An aspartate on a helix stands out at this site, where the starting nanobody's CDR2 loop gathers around it with hydrogen bonds. The target is a transcription elongation factor GreA/GreB C-terminal domain-containing protein from unclassified Planctomycetota.

Target sequence: MLSEKIIITAYDYLRLRGWSNLDILKSDLDYFKKILSDMLDDADIVSPWEIPPEVVTMNSKVHLKDYQTQEELILSLVFPPDADLKKNRLSILTPLGVALLGSKVGQQIETRIEVKQLLYQPESAGDFHL

Starting nanobody: QVQLQESGGGLVAAGGSLRLSCAASGNFFLLGAMGWYRQAPGKERELVASISLRGRANYADSVKGRFTISRDNAKNTVYLAMASLKPEDTAVYYCAAALAGNFNDNLSNEEDYDYWGQGTQVTVSS

In silico complex, binder last:
Amino acid sequence: MLSEKIIITAYDYLRLRGWSNLDILKSDLDYFKKILSDMLDDADIVSPWEIPPEVVTMNSKVHLKDYQTQEELILSLVFPPDADLKKNRLSILTPLGVALLGSKVGQQIETRIEVKQLLYQPESAGDFHL
Amino acid sequence: QVQLQESGGGLVAAGGSLRLSCAASGNFFLLGAMGWYRQAPGKERELVASISLRGRANYADSVKGRFTISRDNAKNTVYLAMASLKPEDTAVYYCAAALAGNFNDNLSNEEDYDYWGQGTQVTVSS
Repeated sequence: MLSEKIIITAYDYLRLRGWSNLDILKSDLDYFKKILSDMLDDADIVSPWEIPPEVVTMNSKVHLKDYQTQEELILSLVFPPDADLKKNRLSILTPLGVALLGSKVGQQIETRIEVKQLLYQPESAGDFHL
Repeated sequence: QVQLQESGGGLVAAGGSLRLSCAASGNFFLLGAMGWYRQAPGKERELVASISLRGRANYADSVKGRFTISRDNAKNTVYLAMASLKPEDTAVYYCAAALAGNFNDNLSNEEDYDYWGQGTQVTVSS
């Protein structure tokens, strides 16, 4: 699942590269930093206005469906300081976070969770500072 | 929502062994750390053992060397193997799970655990 090449904006790439290199985090986070670093090494980098509207970017709001439980989730994919899962803000440095970045509407994650809809993509809304 | 279900409790003689299980269901892809707490009558609930998503374990001093926590991420189940049981281990044992964190993988702080099971009674007879 995480081995596919992704398309990412230059702005997201630069910010995410900073987080993938942070040395002071606990060991479990080192695992996700490594996954993120590998994804960034292989990514196709585009300008923010060139990103396809169906691609999950940082600060995007996504509607997910878990077909095993039939539960649905609405989450925003955020940088670690903004994370608060009780408010539906999911950190990039988590199992689901690294799997969501660069995924597309209709894509299945872990063959179980579908990205049903991208409710908000900053780039499509002209919010290039996010 | 995540739901936690404990099993494996019961009555056992001092010196005996038990193995507790806790299965997570629902949106368990959002979980990070899991753990076991216990509460004896008239006492506050206390940490017994916790385990990170990647398997790093932490134990209360009172159970080190006697209890082992483990997890099976494919089944989203955490286990507590309890050996050399003592009457003072008598308590209700609760499974707890934390949502995956951002910076903080705090295995010790009870308030960081977002989901709790209903508990299973362990009684150790003298």

Every structure here is a computational estimate, as is every gain, loss and neutral result. Numbering runs sequentially along each chain, without an antibody scheme. All substitutions are in the binder, and each mutant is built on and compared with the working design, initially the starting nanobody.

## Mutant F29S/F103I

Binder Phe29 rests against target Arg112 and Ile113, and Phe103 against target Trp19 and Pro80. F29S/F103I gives a large predicted loss. No reliable bound arrangement emerges, possibly because removing both rings strips away too much nonpolar surface.

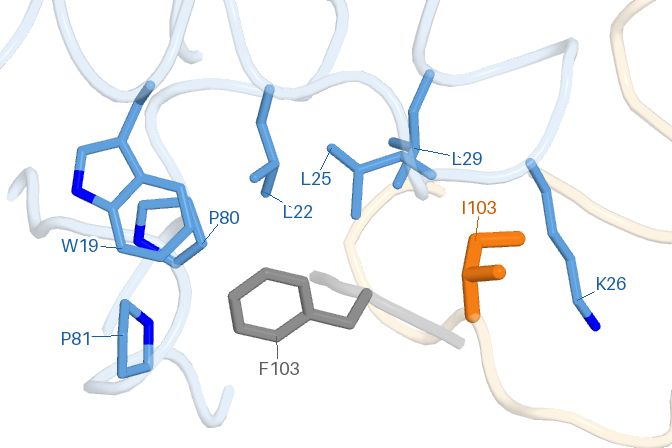
F103I is overlaid on the earlier pose near target Trp19 and Pro80, with the old side chain gray, the new one orange and target residues blue. In every panel, a dashed line is a polar contact in that particular model; the description keeps to bonds found in a majority of the models.

## Mutant L53F/D105S

L53F/D105S alters Leu53, which touches target Phe32 and Pro95, and Asp105, which lies near the like-charged target Asp28. Predicted binding is much weaker. The binder cannot be placed confidently; the phenyl ring may be too bulky, or the aspartate useful despite its charge.

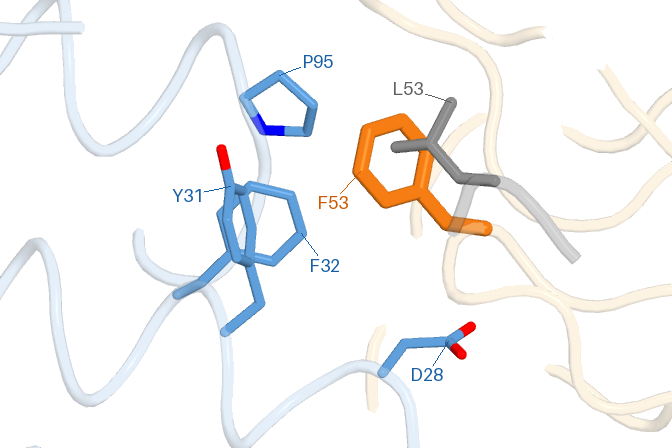
L53F is shown with target Phe32 and Pro95.

## Mutant A100G/D105N

In CDR3, A100G/D105N removes a methyl group touching target Thr94 and the charge near target Asp28. The predicted effect is strongly negative. The pose becomes uncertain, perhaps because glycine loosens the loop, though either substitution could be responsible.

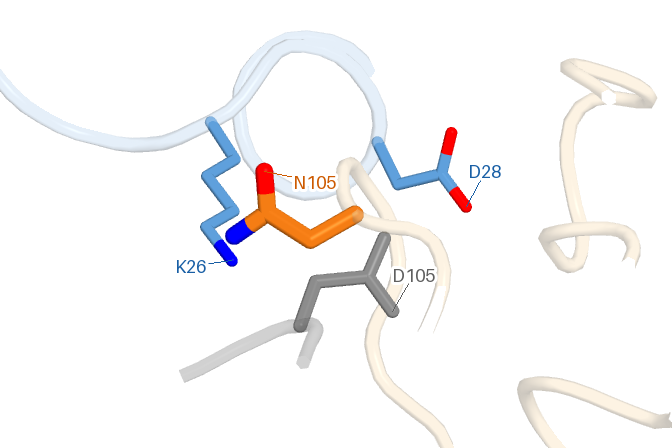
D105N is overlaid on the earlier pose beside target Lys26 and Asp28.

## Mutant L30A/A100M

Binder Leu30 and Ala100 contact target Leu85 and Thr94, respectively. L30A/A100M is predicted to diminish binding sharply. With no dependable pose, a gap at position 30 and crowding at 100 are only plausible explanations.

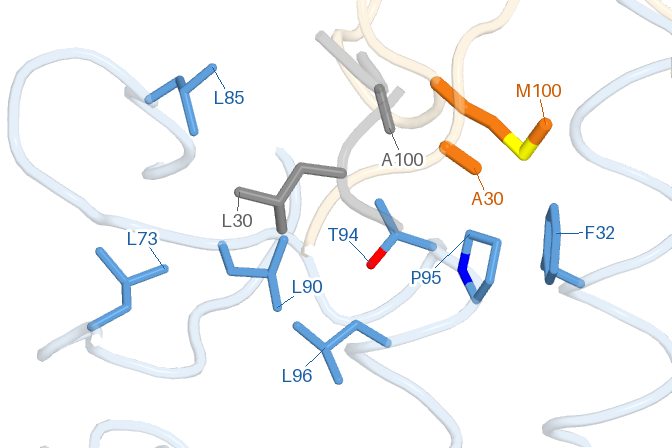
L30A/A100M appears with target Leu85, Thr94 and Pro95.

## Mutant F29Y/D105Q

F29Y/D105Q adds a hydroxyl to the ring beside target Arg112 and Ile113 and replaces the acid near target Asp28. Predicted binding is essentially unchanged, and the starting nanobody remains the working design.

Tyr29 keeps the old contacts, hydrogen-bonds to target Asp66 and reaches target Leu73 and Leu96, while Gln105 has no lasting partner. The substitutions may offset each other, or both may matter little.

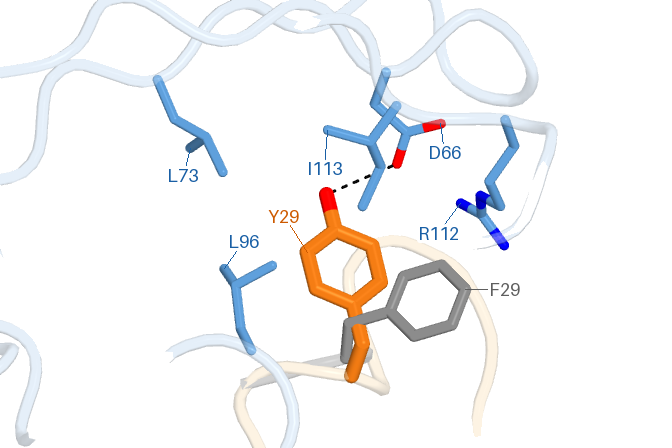
F29Y is shown among target Asp66, Leu73, Leu96, Arg112 and Ile113.

## Mutant S52Y/D105G

Binder Ser52 hydrogen-bonds to target Asp28, with binder Asp105 close to the same residue. S52Y/D105G brings a large predicted loss. No convincing complex results; tyrosine may not fit the serine's space, and glycine may make CDR3 too flexible.

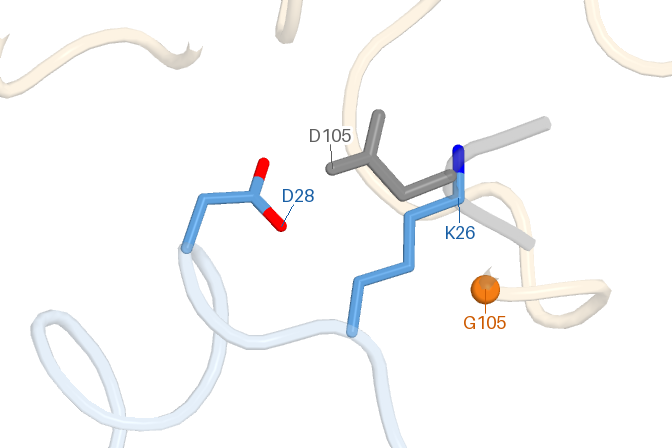
D105G appears beside target Lys26 and Asp28.

## Mutant F29Y/R54T

F29Y/R54T changes Phe29, against target Arg112 and Ile113, and Arg54, which lies on target Asp28 and Tyr31 and bonds to Asp28 through its backbone. The predicted effect is positive, and both substitutions enter the working design.

Tyr29 again bonds to target Asp66. Thr54 preserves the arginine's contacts and adds a side-chain hydrogen bond to target Asp28, while binder Arg56 now touches target Ser27. The short hydroxyl side chain probably suits this spot, although neither substitution is tested alone.

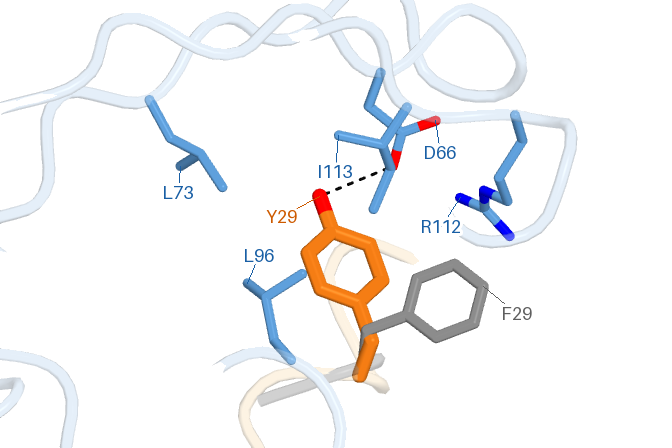
F29Y is drawn with target Asp66, Leu73 and Leu96.

## Mutant Y29H/T54N

Y29H/T54N replaces the side chains that hydrogen-bond to target Asp66 and Asp28. Predicted binding is far weaker. The binder's placement is unresolved. Both new residues can donate hydrogen bonds, so reach and shape may matter as much as polarity.

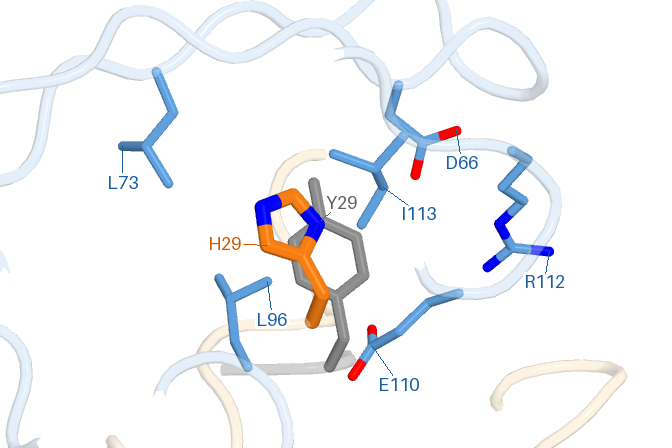
Y29H is shown near target Asp66, Leu96 and Arg112.

## Mutant F103Y/N109D

Binder Phe103 now sits against target Trp19, Leu29, Pro80 and Pro81, whereas Asn109 has no stable target contact. F103Y/N109D yields a predicted gain and becomes the working design.

Tyr103 touches target Leu29 and Leu93 and hydrogen-bonds to target Ser91 and the Leu93 backbone. These bonds may repay the lost packing, though Asp109, also without a partner, could contribute indirectly.

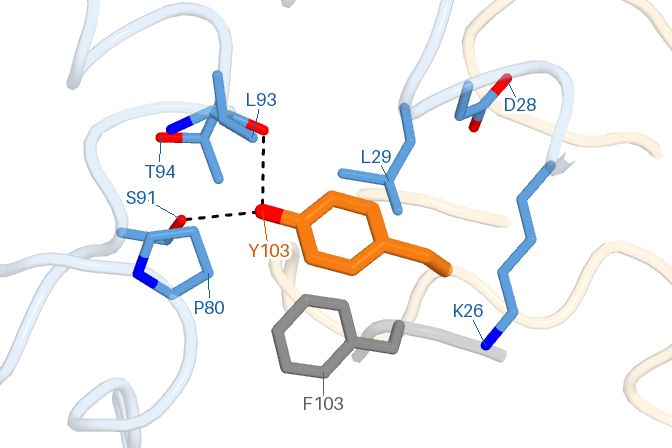
F103Y appears with target Leu29, Pro80, Ser91 and Leu93.

## Mutant F28Y/Y103F

F28Y/Y103F adds a hydroxyl to Phe28, which leans on target Arg112, and removes the one by target Ser91 and Leu93. The predicted effect is neutral, so the working design stays.

Tyr28 hydrogen-bonds to target Arg112, and binder Asn27 to target Asp66. Phe103 touches target Leu29 and Pro80, with a backbone bond to target Lys26. Bonds gained and lost may roughly balance.

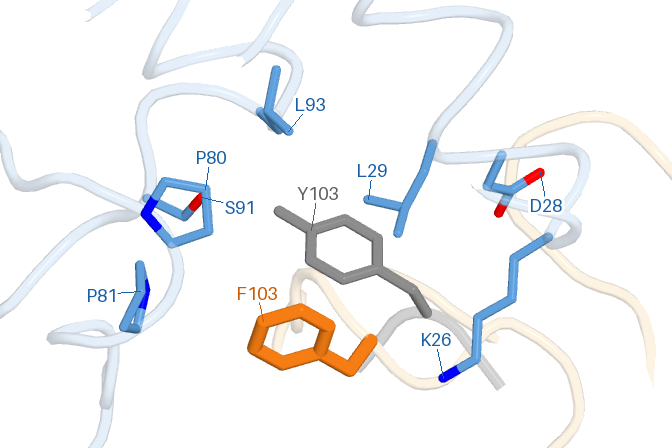
Y103F is shown with target Lys26, Leu29 and Pro80.

## Mutant D105S/D114S

Binder Asp105 grazes target Ser27 and Asp28, and Asp114 forms a salt bridge with target Lys86. D105S/D114S is predicted to diminish binding greatly.

Neither serine holds a contact, and binder Tyr103 trades its hydrogen bonds for packing against target Pro80. Losing the salt bridge and those bonds probably contributes.

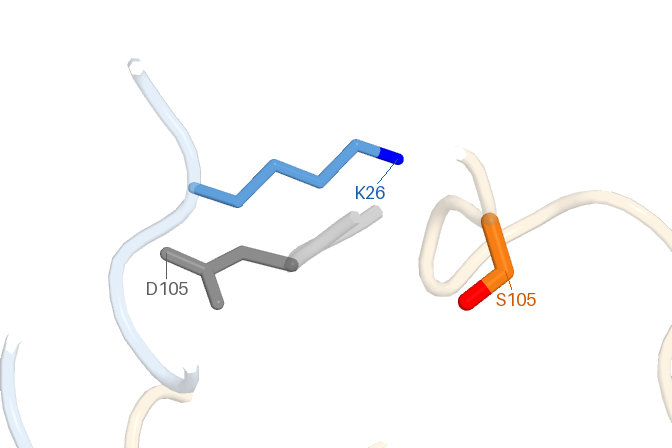
D105S appears near target Lys26, with the old binder overlaid on the new pose.

## Mutant G26S/Y29F

In CDR1, G26S/Y29F alters Gly26, whose backbone bonds to target Arg112, and Tyr29, which bonds to target Asp66. A large predicted loss follows.

Ser26 bonds to target Glu71, and Phe29 meets target Glu110 and Ile113. Binder Phe28 leaves target Arg112, and binder Asn27 loses its bond to target Glu71. Since the starting design accommodates Phe29, losing glycine may be what rearranges the loop.

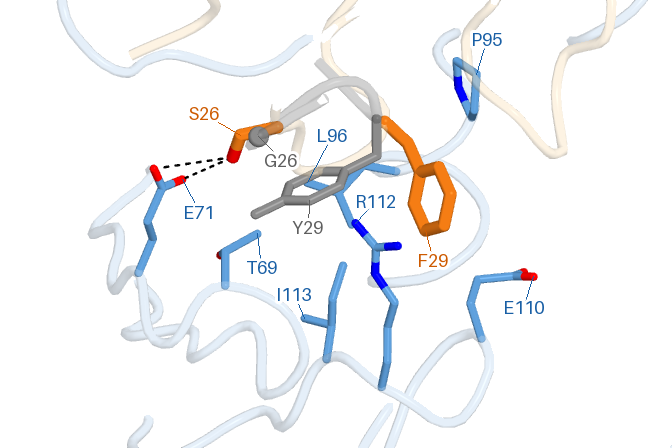
G26S/Y29F is drawn with target Glu71, Glu110, Arg112 and Ile113.

## Mutant L30M/L99Y

Binder Leu30 and Leu99 both touch target Leu85, and Leu99 also meets target Lys86. For L30M/L99Y, the predicted effect is strongly negative. No trustworthy pose is found, suggesting limited room for longer or bulkier side chains here.

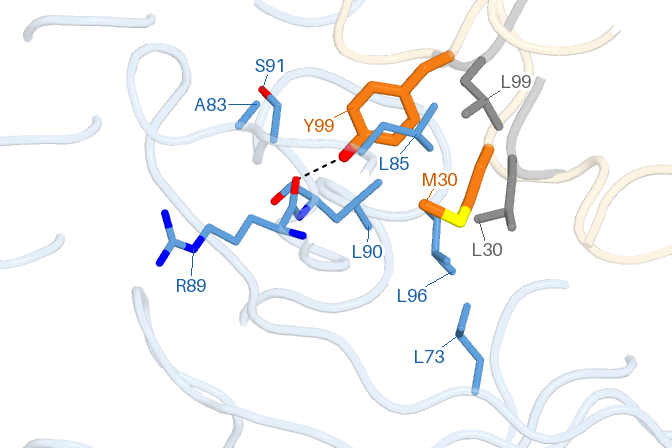
L30M/L99Y is shown around target Leu85.

## Mutant Y103F/L107P

Y103F/L107P changes Tyr103, bonded to target Ser91 and Leu93, and Leu107, which has no persistent target contact. The pair is predicted to boost binding and is carried forward.

Phe103 nestles against target Trp19, Leu29 and Pro80, and binder Asp105 gains packing and a hydrogen bond to the backbone of target Asp28. Pro107 has no steady partner but may stiffen CDR3 favorably, an inference consistent with the neutral result of F28Y/Y103F.

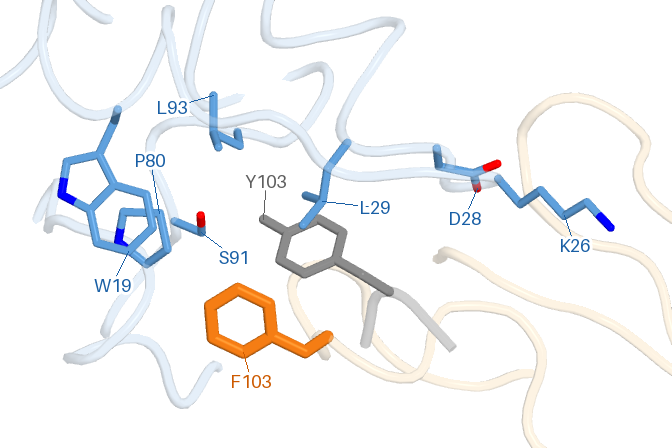
Y103F appears among target Trp19, Leu29 and Pro80.

## Mutant G101R/D105L

Binder Gly101 skims target Ala83, Ser91 and Thr94, while Asp105 bonds to target Ser27 and the Asp28 backbone. With G101R/D105L, predicted binding is much weaker. The complex cannot be modelled reliably; arginine may crowd the interface, and leucine's side chain cannot hydrogen-bond.

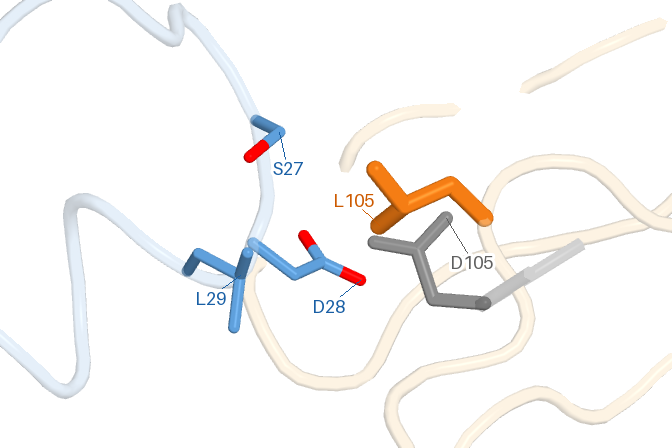
D105L is shown beside target Ser27, Asp28 and Leu29.

## Mutant F28I/L53I

F28I/L53I replaces Phe28, on target Arg112, and Leu53, on target Phe32 and Pro95. The result is a predicted loss.

Both isoleucines keep those partners, but binder Tyr29 loses its bond to target Asp66 and its contact with target Leu73. Branching near the backbone may shift the loops.

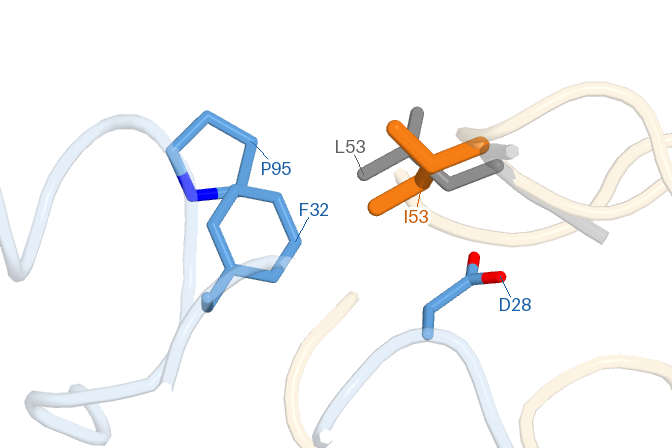
L53I is drawn with target Asp28, Phe32 and Pro95.

## Mutant N27I/R56H

Binder Asn27 bonds to target Glu71, while Arg56 lies along target Lys26 and Ser27 and forms a salt bridge with target Asp28. N27I/R56H has a negative predicted effect.

Ile27 touches target Glu71 and Leu73, and His56 reaches only target Ser27. Packing apparently does not replace the polar interactions.

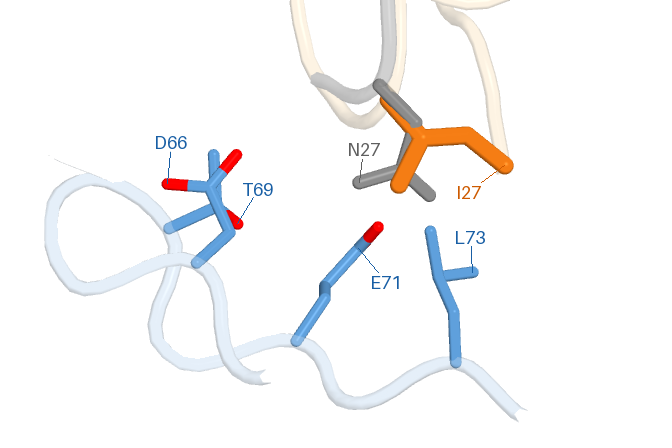
N27I appears near target Glu71 and Leu73.

## Mutant L53S/T54L

L53S/T54L alters Leu53, against target Phe32 and Pro95, and Thr54, whose hydroxyl bonds to target Asp28. Predicted binding is far weaker.

Both backbone bonds to target Asp28 survive, but Ser53 loses the nonpolar contacts and Leu54 the side-chain bond. The backbone alone seems insufficient.

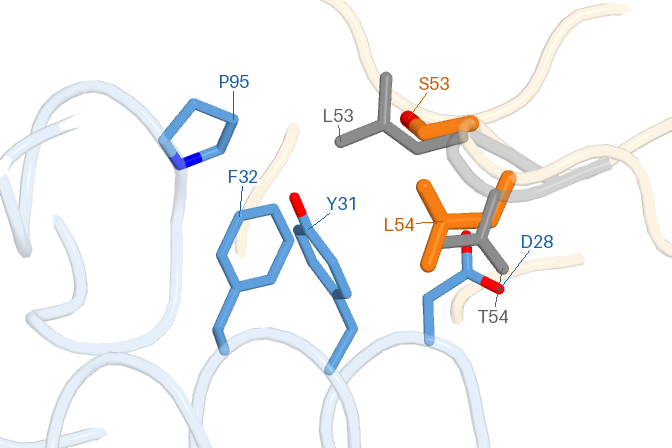
L53S/T54L is shown with target Asp28, Tyr31, Phe32 and Pro95.

## Final design

The best design overall carries F29Y/R54T/L107P/N109D, with position 103 back to phenylalanine. Its predicted binding is much stronger than the starting nanobody's, and confidence in the modelled interface is moderate.

Final sequence: QVQLQESGGGLVAAGGSLRLSCAASGNFYLLGAMGWYRQAPGKERELVASISLTGRANYADSVKGRFTISRDNAKNTVYLAMASLKPEDTAVYYCAAALAGNFNDNPSDEEDYDYWGQGTQVTVSS

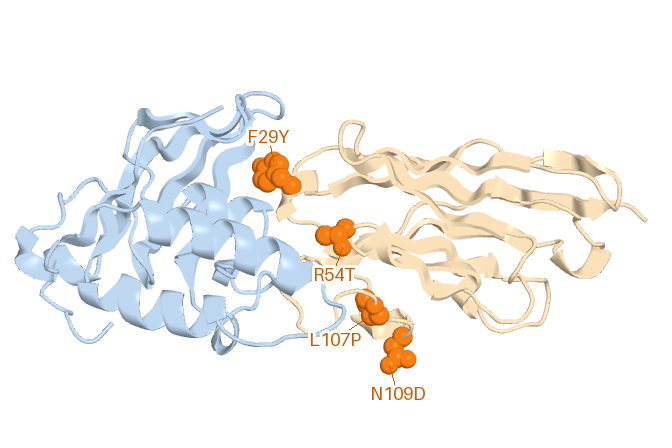
The final complex shows the target in pale blue and the binder in pale orange, with side chains that differ from the start as orange spheres.

## What the predictions favor

Because substitutions come in pairs, preferences at single positions are inferences. Around target Asp28, the predictions favor small hydroxyl side chains at binder positions 52 and 54, arginine at 56, and aspartate at 105 despite its like charge. Leucine at 53 covers target Phe32 and Pro95.

In CDR1, they favor Gly26, a hydrogen-bonding Asn27, an aromatic ring at 28 against target Arg112, and Tyr29 reaching target Asp66. Binder leucines 30 and 99 meet target Leu85. CDR3 does best with an aromatic ring at 103, Pro107 as possible loop support, and Asp114 opposite target Lys86.

The predictions argue against bulk at binder positions 52, 100 and 101, reshaping the leucines at 30, 53 and 99, and giving up the polar links to target Asp28, Glu71 and Lys86.